How do you grip a surface where small nonpolar patches sit among acidic side chains? A binder has to cover the patches while leaving the nearby polar groups with water or a hydrogen-bonding partner. That is the problem at this largely helical site on an EthD domain-containing protein from Sordariomycetes.

Here is the target: MSDPSKGHVRIDHEFAHDYLSYDAGVTLQPCVKASCYFRRKPGVSFDHFTKHWASVHADLTVAAPPFAQYNVLRYVQHHTSPAAKARLAKMGQQVLDFDGCSTLWFRNWDDYEQFFTAPDFSELVADGDLFMDTSSVTVYAGHDMIAFGKGHPGIDTSDGIAQPNTAEG

And here is our starting minibinder, 76 residues long: MLTEREEKFKRFVQIVFSIYERFGGLSESLLAFELRMFAFFLKNVGSAEELIESLGFSEKEREFAFYLLRELRARQ

Predicted complex (target, then binder):
């Protein structure tokens, strides 16, 4: 008898999309995607938090020696706002108790580990301590499975560096 | 001749000392982060004191490294 607690159980499902079928297999992107969530520092206005993060902190991050040294492929800031949070709350959604999320992509886990243990990373944490609650930083990391849509620009298995995506269906 | 790990540890101490001087100290949350990193670099090191003495720090950098070592040990 099928038992999902013992491993994967195939069911009798009529697949609409062959690339998602059992026989197509699961294709994870090789790049490591790491999302770092954090809250605004108490006593810092949301306006300062947002603008410092998007300007000074972003510039420090992309200019930091380990950013190039460990091949960060893509760096994206996911900005929310009190207005955005209010919209989600009106819909009755459970909303993450964070004010920002920085996502970085690396070629592999070694580059991820080297970046976050590089001595120069301390300069980024020091700047972060001026506008974010550094004790709130929470990480979620892994690999994307692209179920629909285009891949991320410059993140494919062939070159490992930022460049425009080729079109995919 | 320093190993790659020793060079990284030396640079780490120098950077954190520079932050300490610029900020007039380290906030509690920043110190906690830096002590975790300090401990990471000291993992499997036989004598932290001998390592610190061997790295060619300036007098102030050496005193700061020992300050971090004392803070780390006080929290174990």
């Amino acid at each position: 008898m099928s038992d999902p607690s013992k491993g994967h159980v195939r069911i009798d499902h009529e697949f609409a999309h062959d690339y998602l079928s059992y026989d197509a297999g699961v294709t994870l992107q090789p790049c490591v995607k790491a999302s770092c969530y954090f809250r605004r520092k108490p006593g810092v206005s949301f306006d300062h938090f947002t603008k410092h993060w998007a300007s000074v902190h972003a510039d420090l991050t992309v200019a930091a020696p380990p950013f190039a040294q460990y091949n960060v492929l893509r760096y994206v800031q996911h900005h929310t706002s009190p207005a955005a949070k209010a919209r989600l709350a009106k819909m009755g959604q459970q909303v993450l108790d964070f004010d920002g999320c920085s996502t970085l992509w690396f070629r592999n886990w070694d580059d991820y580990e080297q970046f976050f243990t590089a001595p120069d990373f301390s300069e980024l944490v020091a700047d972060g301590d001026l506008f974010m609650d550094t004790s709130s930083v929470t990480v979620y990391a892994g690999h994307d499975m692209i179920a629909f849509g285009k891949g991320h620009p410059g993140i494919d298995t062939s070159d490992g560096i930022a460049q425009p995506n080729t079109a995919e269906g | 001749m320093l190993t790659e790990r020793e060079e990284k540890f030396k640079r780490f101490v120098q950077i954190v000392f520079s932050i300490y001087e610029r900020f007039g100290g380290l906030s509690e949350s920043l110190l906690a982060f830096e002590l975790r990193m300090f401990a990471f670099f000291l993992k499997n090191v036989g004598s932290a004191e001998e390592l610190i003495e061997s790295l060619g720090f300036s007098e102030k950098e050496r005193e700061f490294a020992f300050y971090l070592l004392r803070e780390l040990r006080a929290r174990q």

Every structure and every verdict on binding here comes from computation, not experiment. Each variant is built on, and compared with, the best design so far, which we call the template. Y70 and all residues numbered above 100 belong to the target; the others we meet are the binder's.

## Variant 1: helix 1 and the loop

We begin with K8S, F12D, I19L and S27R. K8 hydrogen-bonds to Y70 and Q114, F12 rests on P119, I19 covers S122, E123 and A126, and S27 bonds to D129. Predicted binding is greatly reduced. No reliable pose emerges, and we cannot single out a cause.

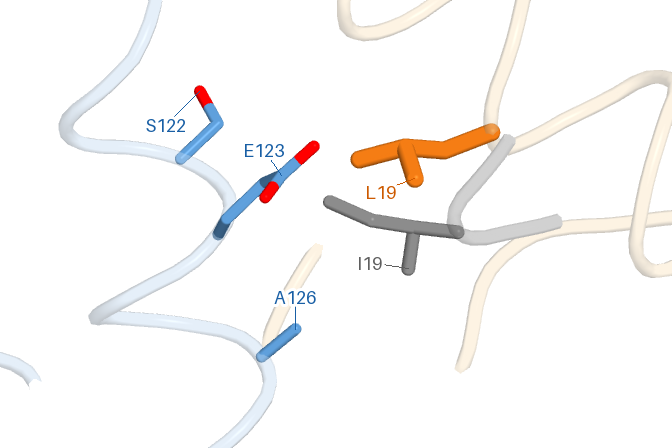
I19L beside S122, E123 and A126, with the old side chain gray, the new one orange and target residues blue. These views use one predicted model apiece and draw its polar contacts as dashes; the text goes by what most predictions agree on, which may be fewer bonds.

## Variant 2: four nonpolar positions

Next come I15P, L30N, F33M and F41M. I15 touches P119, D120 and E123, L30 and F33 share V125, and F41 grazes T117. This set comes out far behind in the prediction, without a convincing pose. Proline may disrupt helix 1, and asparagine may suit the nonpolar patch poorly.

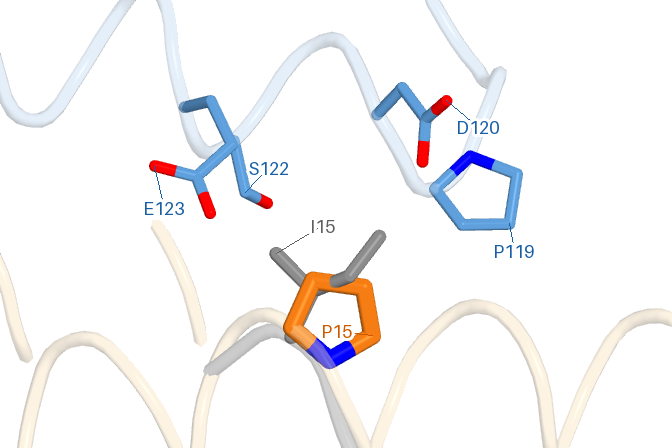
I15P overlaid on the template's pose, near P119, D120 and E123.

## Variant 3: around the target's proline

Now take K8R, R11A, I15V and F41Y. All four original residues lie around P119, with K8 bonding to Y70 and Q114, and R11 forming a salt bridge with D120. Predicted binding is improved, and this becomes the template.

R8 keeps lysine's two hydrogen-bond partners and adds T117 and the backbones of Q114 and T117. Y41 also bonds to the T117 backbone, while A11 and V15 keep P119 but release D120. Arginine's branched tip and tyrosine's hydroxyl plausibly repay the lost salt bridge, though no replacement is tested alone.

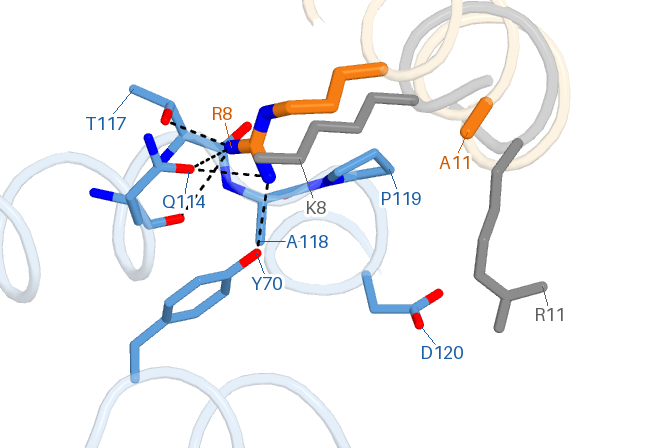
K8R and R11A with Y70, Q114, T117, P119 and D120.

## Variant 4: positions 8 and 41

R8K and Y41F restore the starting residues at the two positions bonded to the T117 backbone. The pair is expected to hurt. K8 still reaches Q114 and T117, but the bonds to their backbones and Y70 disappear, as does F12's contact with P119. That supports a role for R8, Y41 or both.

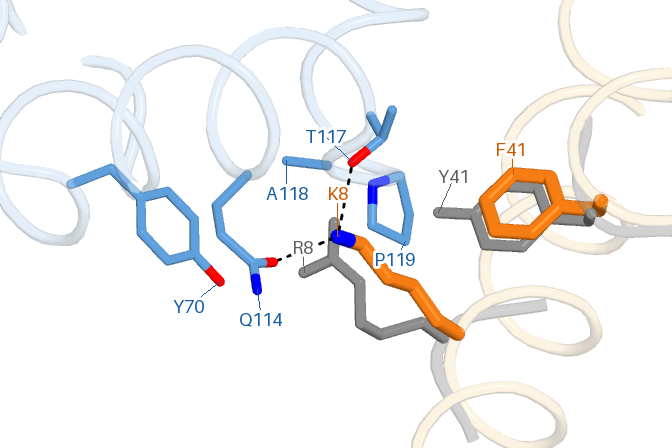
R8K and Y41F near Y70, Q114 and T117.

## Variant 5: around the target's S122

I19D and E34H alter two neighbors of S122: I19 lies against it, and E34 hydrogen-bonds to it. By the model, this variant is far less likely to bind. Its pose is uncertain, but burying aspartate beside acidic E123 could be costly.

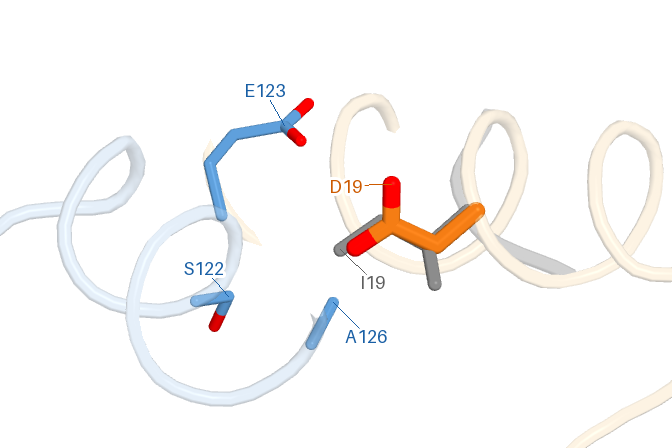
I19D overlaid on the template's pose, beside S122, E123 and A126.

## Variant 6: positions 11 and 30

Consider A11S and L30M, where A11 touches P119 and L30 covers V125 and A126. Predicted binding is essentially unchanged, so the template stays. Those contacts survive, M30 also reaches D129, and S29 gains bonds to D129 and T134. Flexible, nonpolar methionine seems a fair substitute for leucine.

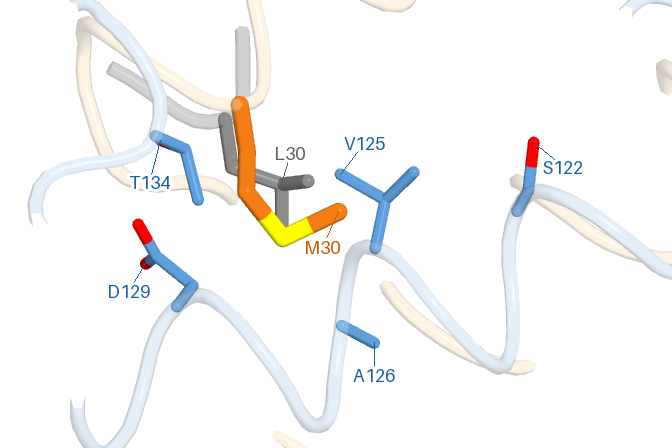
L30M against V125, A126 and D129.

## Variant 7: along helix 1

Here we combine R8A, F12D, V16T and I19V. R8 holds its hydrogen-bond network, F12 meets P119, V16 brushes S122, and I19 sits against it. Together they are predicted to weaken binding severely. No dependable pose remains, perhaps because polar anchoring and nonpolar cover shrink together.

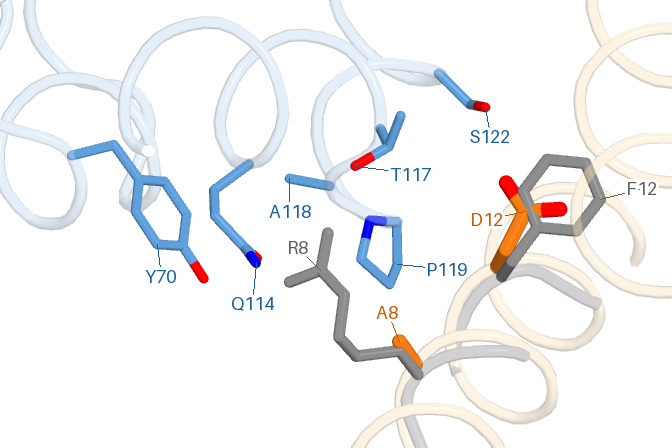
R8A and F12D overlaid on the template's pose, near Y70, Q114 and P119.

## Variant 8: two rings on helix 2

F33I changes the ring lying on F121 and V125, and F40Y the ring on T117. Predicted binding is sharply reduced. I33 touches V125 and T134 but loses F121, whereas Y40 keeps T117 and adds a bond to E113. The lost aromatic contact is the likelier explanation.

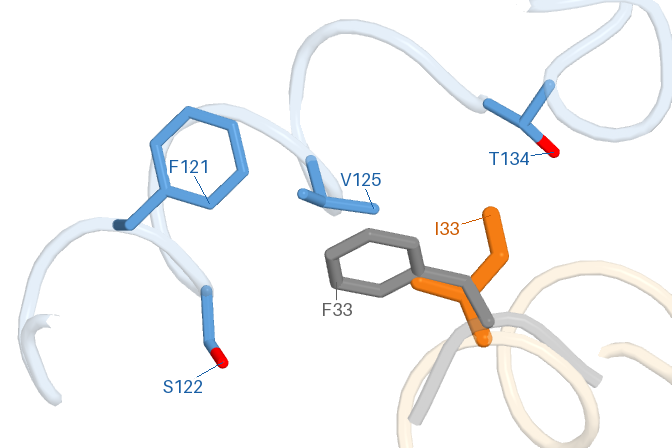
F33I among F121, V125 and T134.

## Variant 9: the central patch

What about I19K, L30H, F33D and E34H? The original residues together cover F121, S122, E123, V125 and A126. The variant falls far behind in the prediction and has no trustworthy pose. Charged and polar groups probably lose too much hydration on this patch.

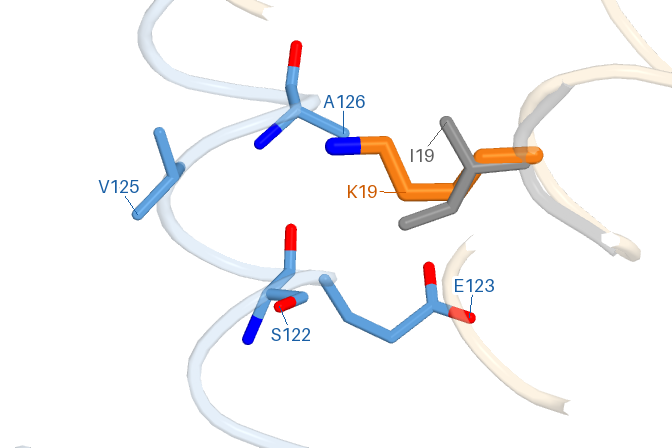
I19K overlaid on the template's pose, near S122, E123 and A126.

## Variant 10: positions 8 and 30

R8F replaces the partner of Y70, Q114 and T117, while L30I reshapes the side chain on V125 and A126. The model makes binding much less likely and leaves the pose unsettled. Phenylalanine cannot supply arginine's hydrogen bonds, although isoleucine's branching may also matter.

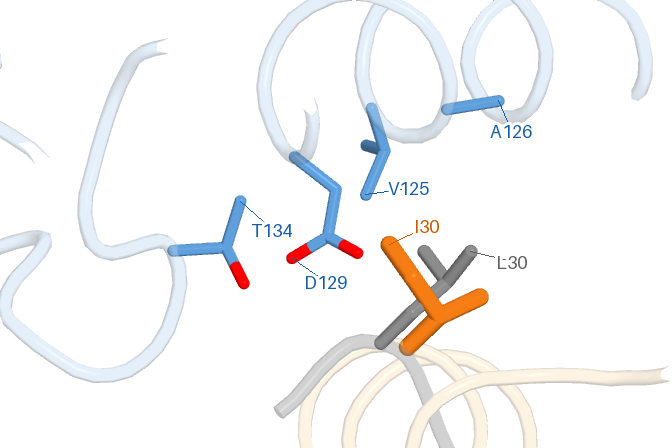
L30I beside V125, A126 and D129.

## Variant 11: facing T117 and P119

Now we make R8G, A11I, F12L and M37Q. R8 and M37 contact T117, while A11 and F12 lean on P119. These replacements are expected to hurt badly. Without a credible pose we can only infer why, but glycine removes the arginine network and may loosen the helix.

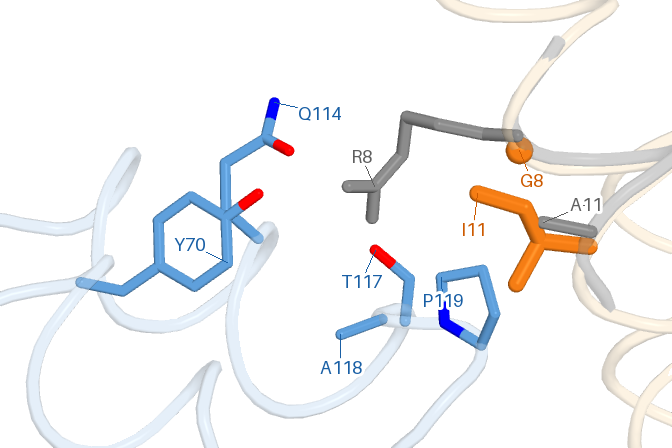
R8G and A11I overlaid on the template's pose, near Q114, T117 and P119.

## Variant 12: around the target's A126

I19F and L30H put rings in place of two aliphatic side chains touching A126. Predicted binding drops steeply. The binder cannot be placed with confidence; crowding from phenylalanine and polarity from histidine are both possible reasons.

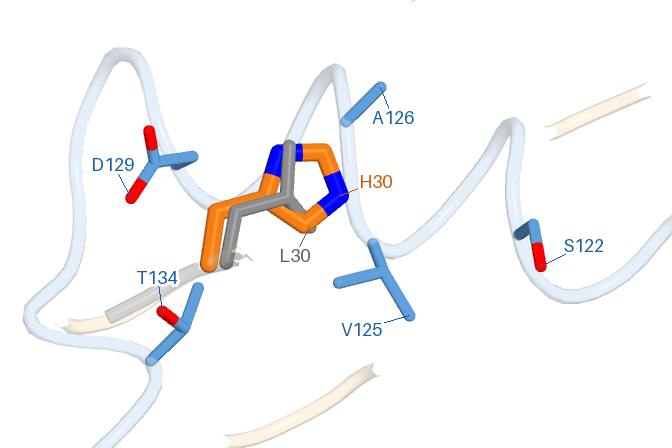
L30H near V125, A126 and D129.

## Variant 13: two polar contacts

R8Q changes the residue bonded to Y70, Q114 and T117, and S27T the loop residue bonded to D129. The prediction puts this pair far behind. T27 keeps its bond, but Q8 merely skims Y70 and P119, suggesting that shorter, neutral glutamine cannot do arginine's job.

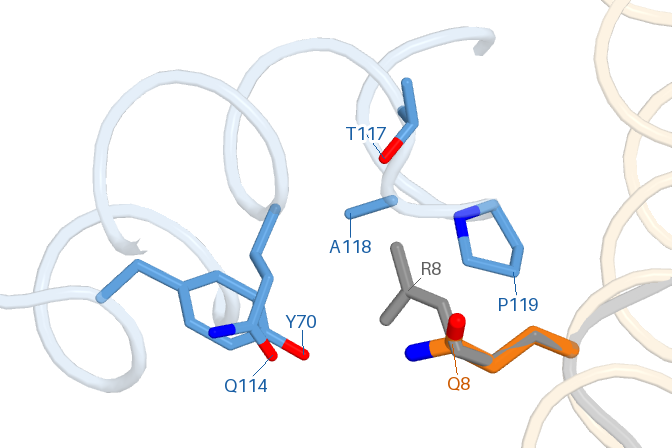
R8Q with Y70, Q114, T117 and P119.

## Variant 14: a charge and a hydroxyl

R22E reverses the charge paired with E123, and Y41F removes the hydroxyl bonded to the T117 backbone. This is predicted to weaken binding greatly. Both interactions vanish, along with F12's contact with P119, although S29 and L30 gain bonds to T134. Repulsion between E22 and E123 may compound the missing hydroxyl.

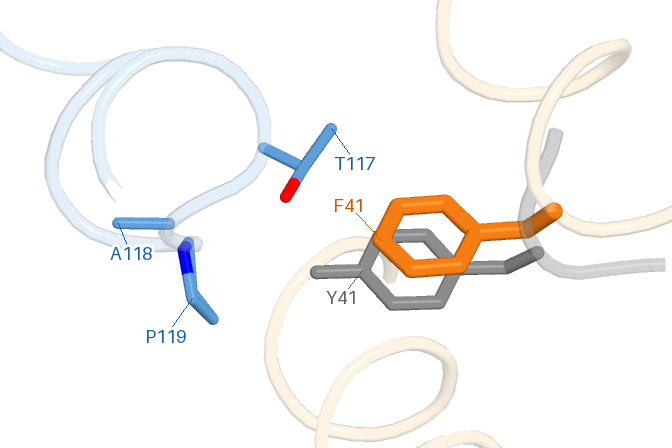
Y41F beside T117, A118 and P119.

## Variant 15: smaller residues on helix 2

Next are S29G and M37T. S29 lightly brushes D129, D133, T134 and S135, and M37 rests on T117. The variant comes out ahead in the prediction, and both replacements enter the template.

G29 grazes T134 and S135, T37 keeps T117, and F40 gains E113, though R8 loses its bond to the T117 backbone. Smaller side chains may let the helix settle better, but the contacts offer no clear explanation.

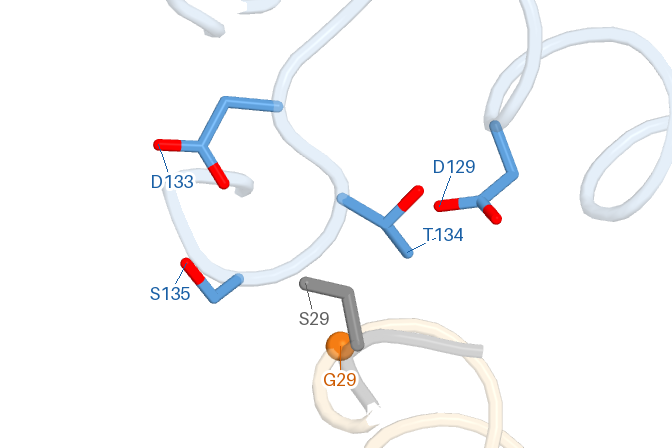
S29G near D129, D133, T134 and S135.

## Variant 16: helices 2 and 3

T37M restores methionine at a contact with T117, and E49S changes a helix 3 residue with no lasting target contact. Predicted binding is reduced. M37 still touches T117, S49 makes no steady contact, and R8 even regains its bond to the T117 backbone. Threonine may fit better, but the contacts don't show why, and E49S could contribute.

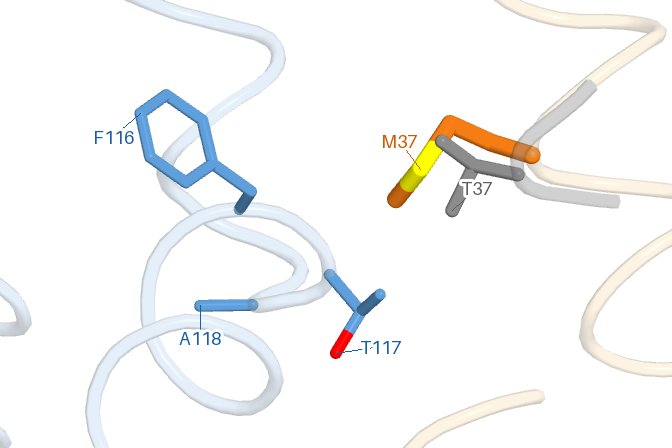
T37M beside F116, T117 and A118.

## Variant 17: across both contact helices

R8K, V15I and G29S restore starting residues, alongside L30Q. R8 bonds to Y70, Q114 and T117, V15 meets P119 and E123, G29 skims T134, and L30 covers V125, A126 and D129. The combination is less likely to bind, by the model. I15 and S29 add contacts, but K8 misses T117, Q30 misses D129, and F23 leaves A126 and L130. Those losses apparently outweigh the gains.

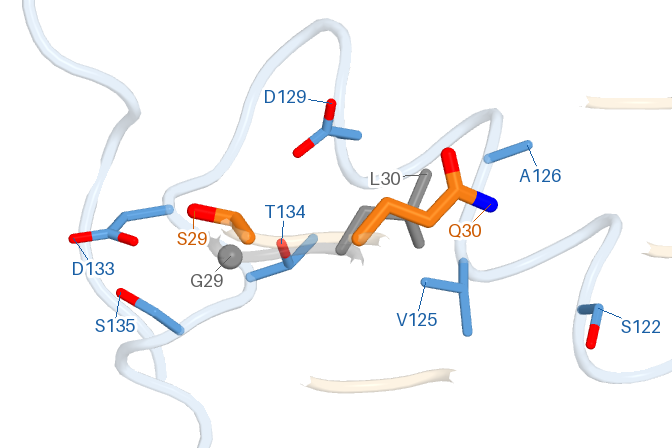
L30Q and G29S near V125, A126, T134 and S135.

## Variant 18: positions 23 and 34

F23N removes a helix 1 ring touching A126 and L130, while E34F puts a ring where glutamate bonds to S122. The pair is expected to help, and we keep both. N23 has no persistent target contact, but F34 lies against S122 and V125. Trading a charge for more nonpolar cover there plausibly drives the gain, though the replacements are not separated.

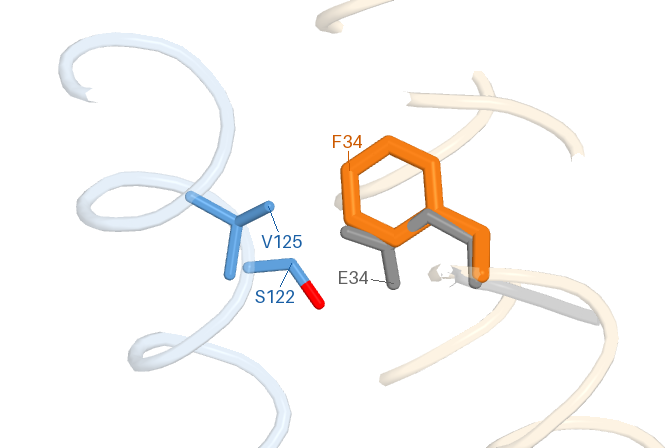
E34F against S122 and V125.

## What this target asks of a binder

Variant 18 is the best design overall, far ahead of the start in the prediction and with a confidently modelled interface. It carries K8R, R11A, I15V, F23N, S29G, E34F, M37T and F41Y.

Its sequence is: MLTEREERFKAFVQVVFSIYERNGGLSEGLLAFFLRTFAFYLKNVGSAEELIESLGFSEKEREFAFYLLRELRARQ

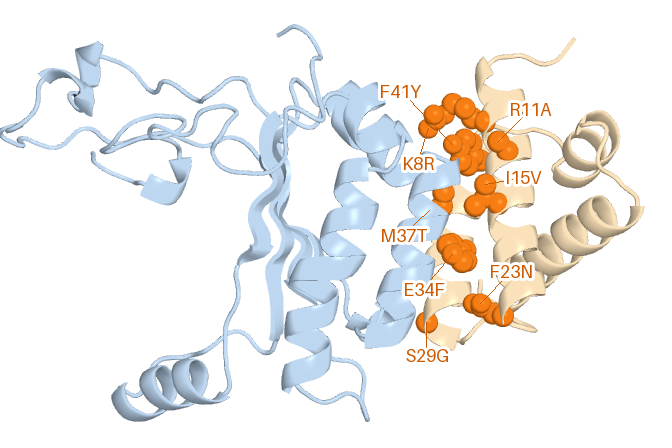
The final complex, target pale blue and binder pale orange, with side chains that differ from the start as orange spheres.

The predictions favor a polar anchor beside a nonpolar center. For the anchor, they favor arginine at 8, reaching Y70, Q114 and T117, and tyrosine at 41, reaching the T117 backbone. For the center, they favor F12 and V15 on P119, aliphatic I19 and L30 around A126, and rings at 33 and 34 over F121, S122 and V125. At the acidic edge, R22 pairs with E123 and S27 with D129.

Small residues appear to suit 11, 29 and 37, and methionine seems tolerable at 30. The predictions disfavor variants that give up R8, Y41 or F33, put charge at 12 or 19, make 30 polar, reverse the charge at 22, or introduce proline into helix 1. Since the replacements always come in groups, each of these preferences remains an inference.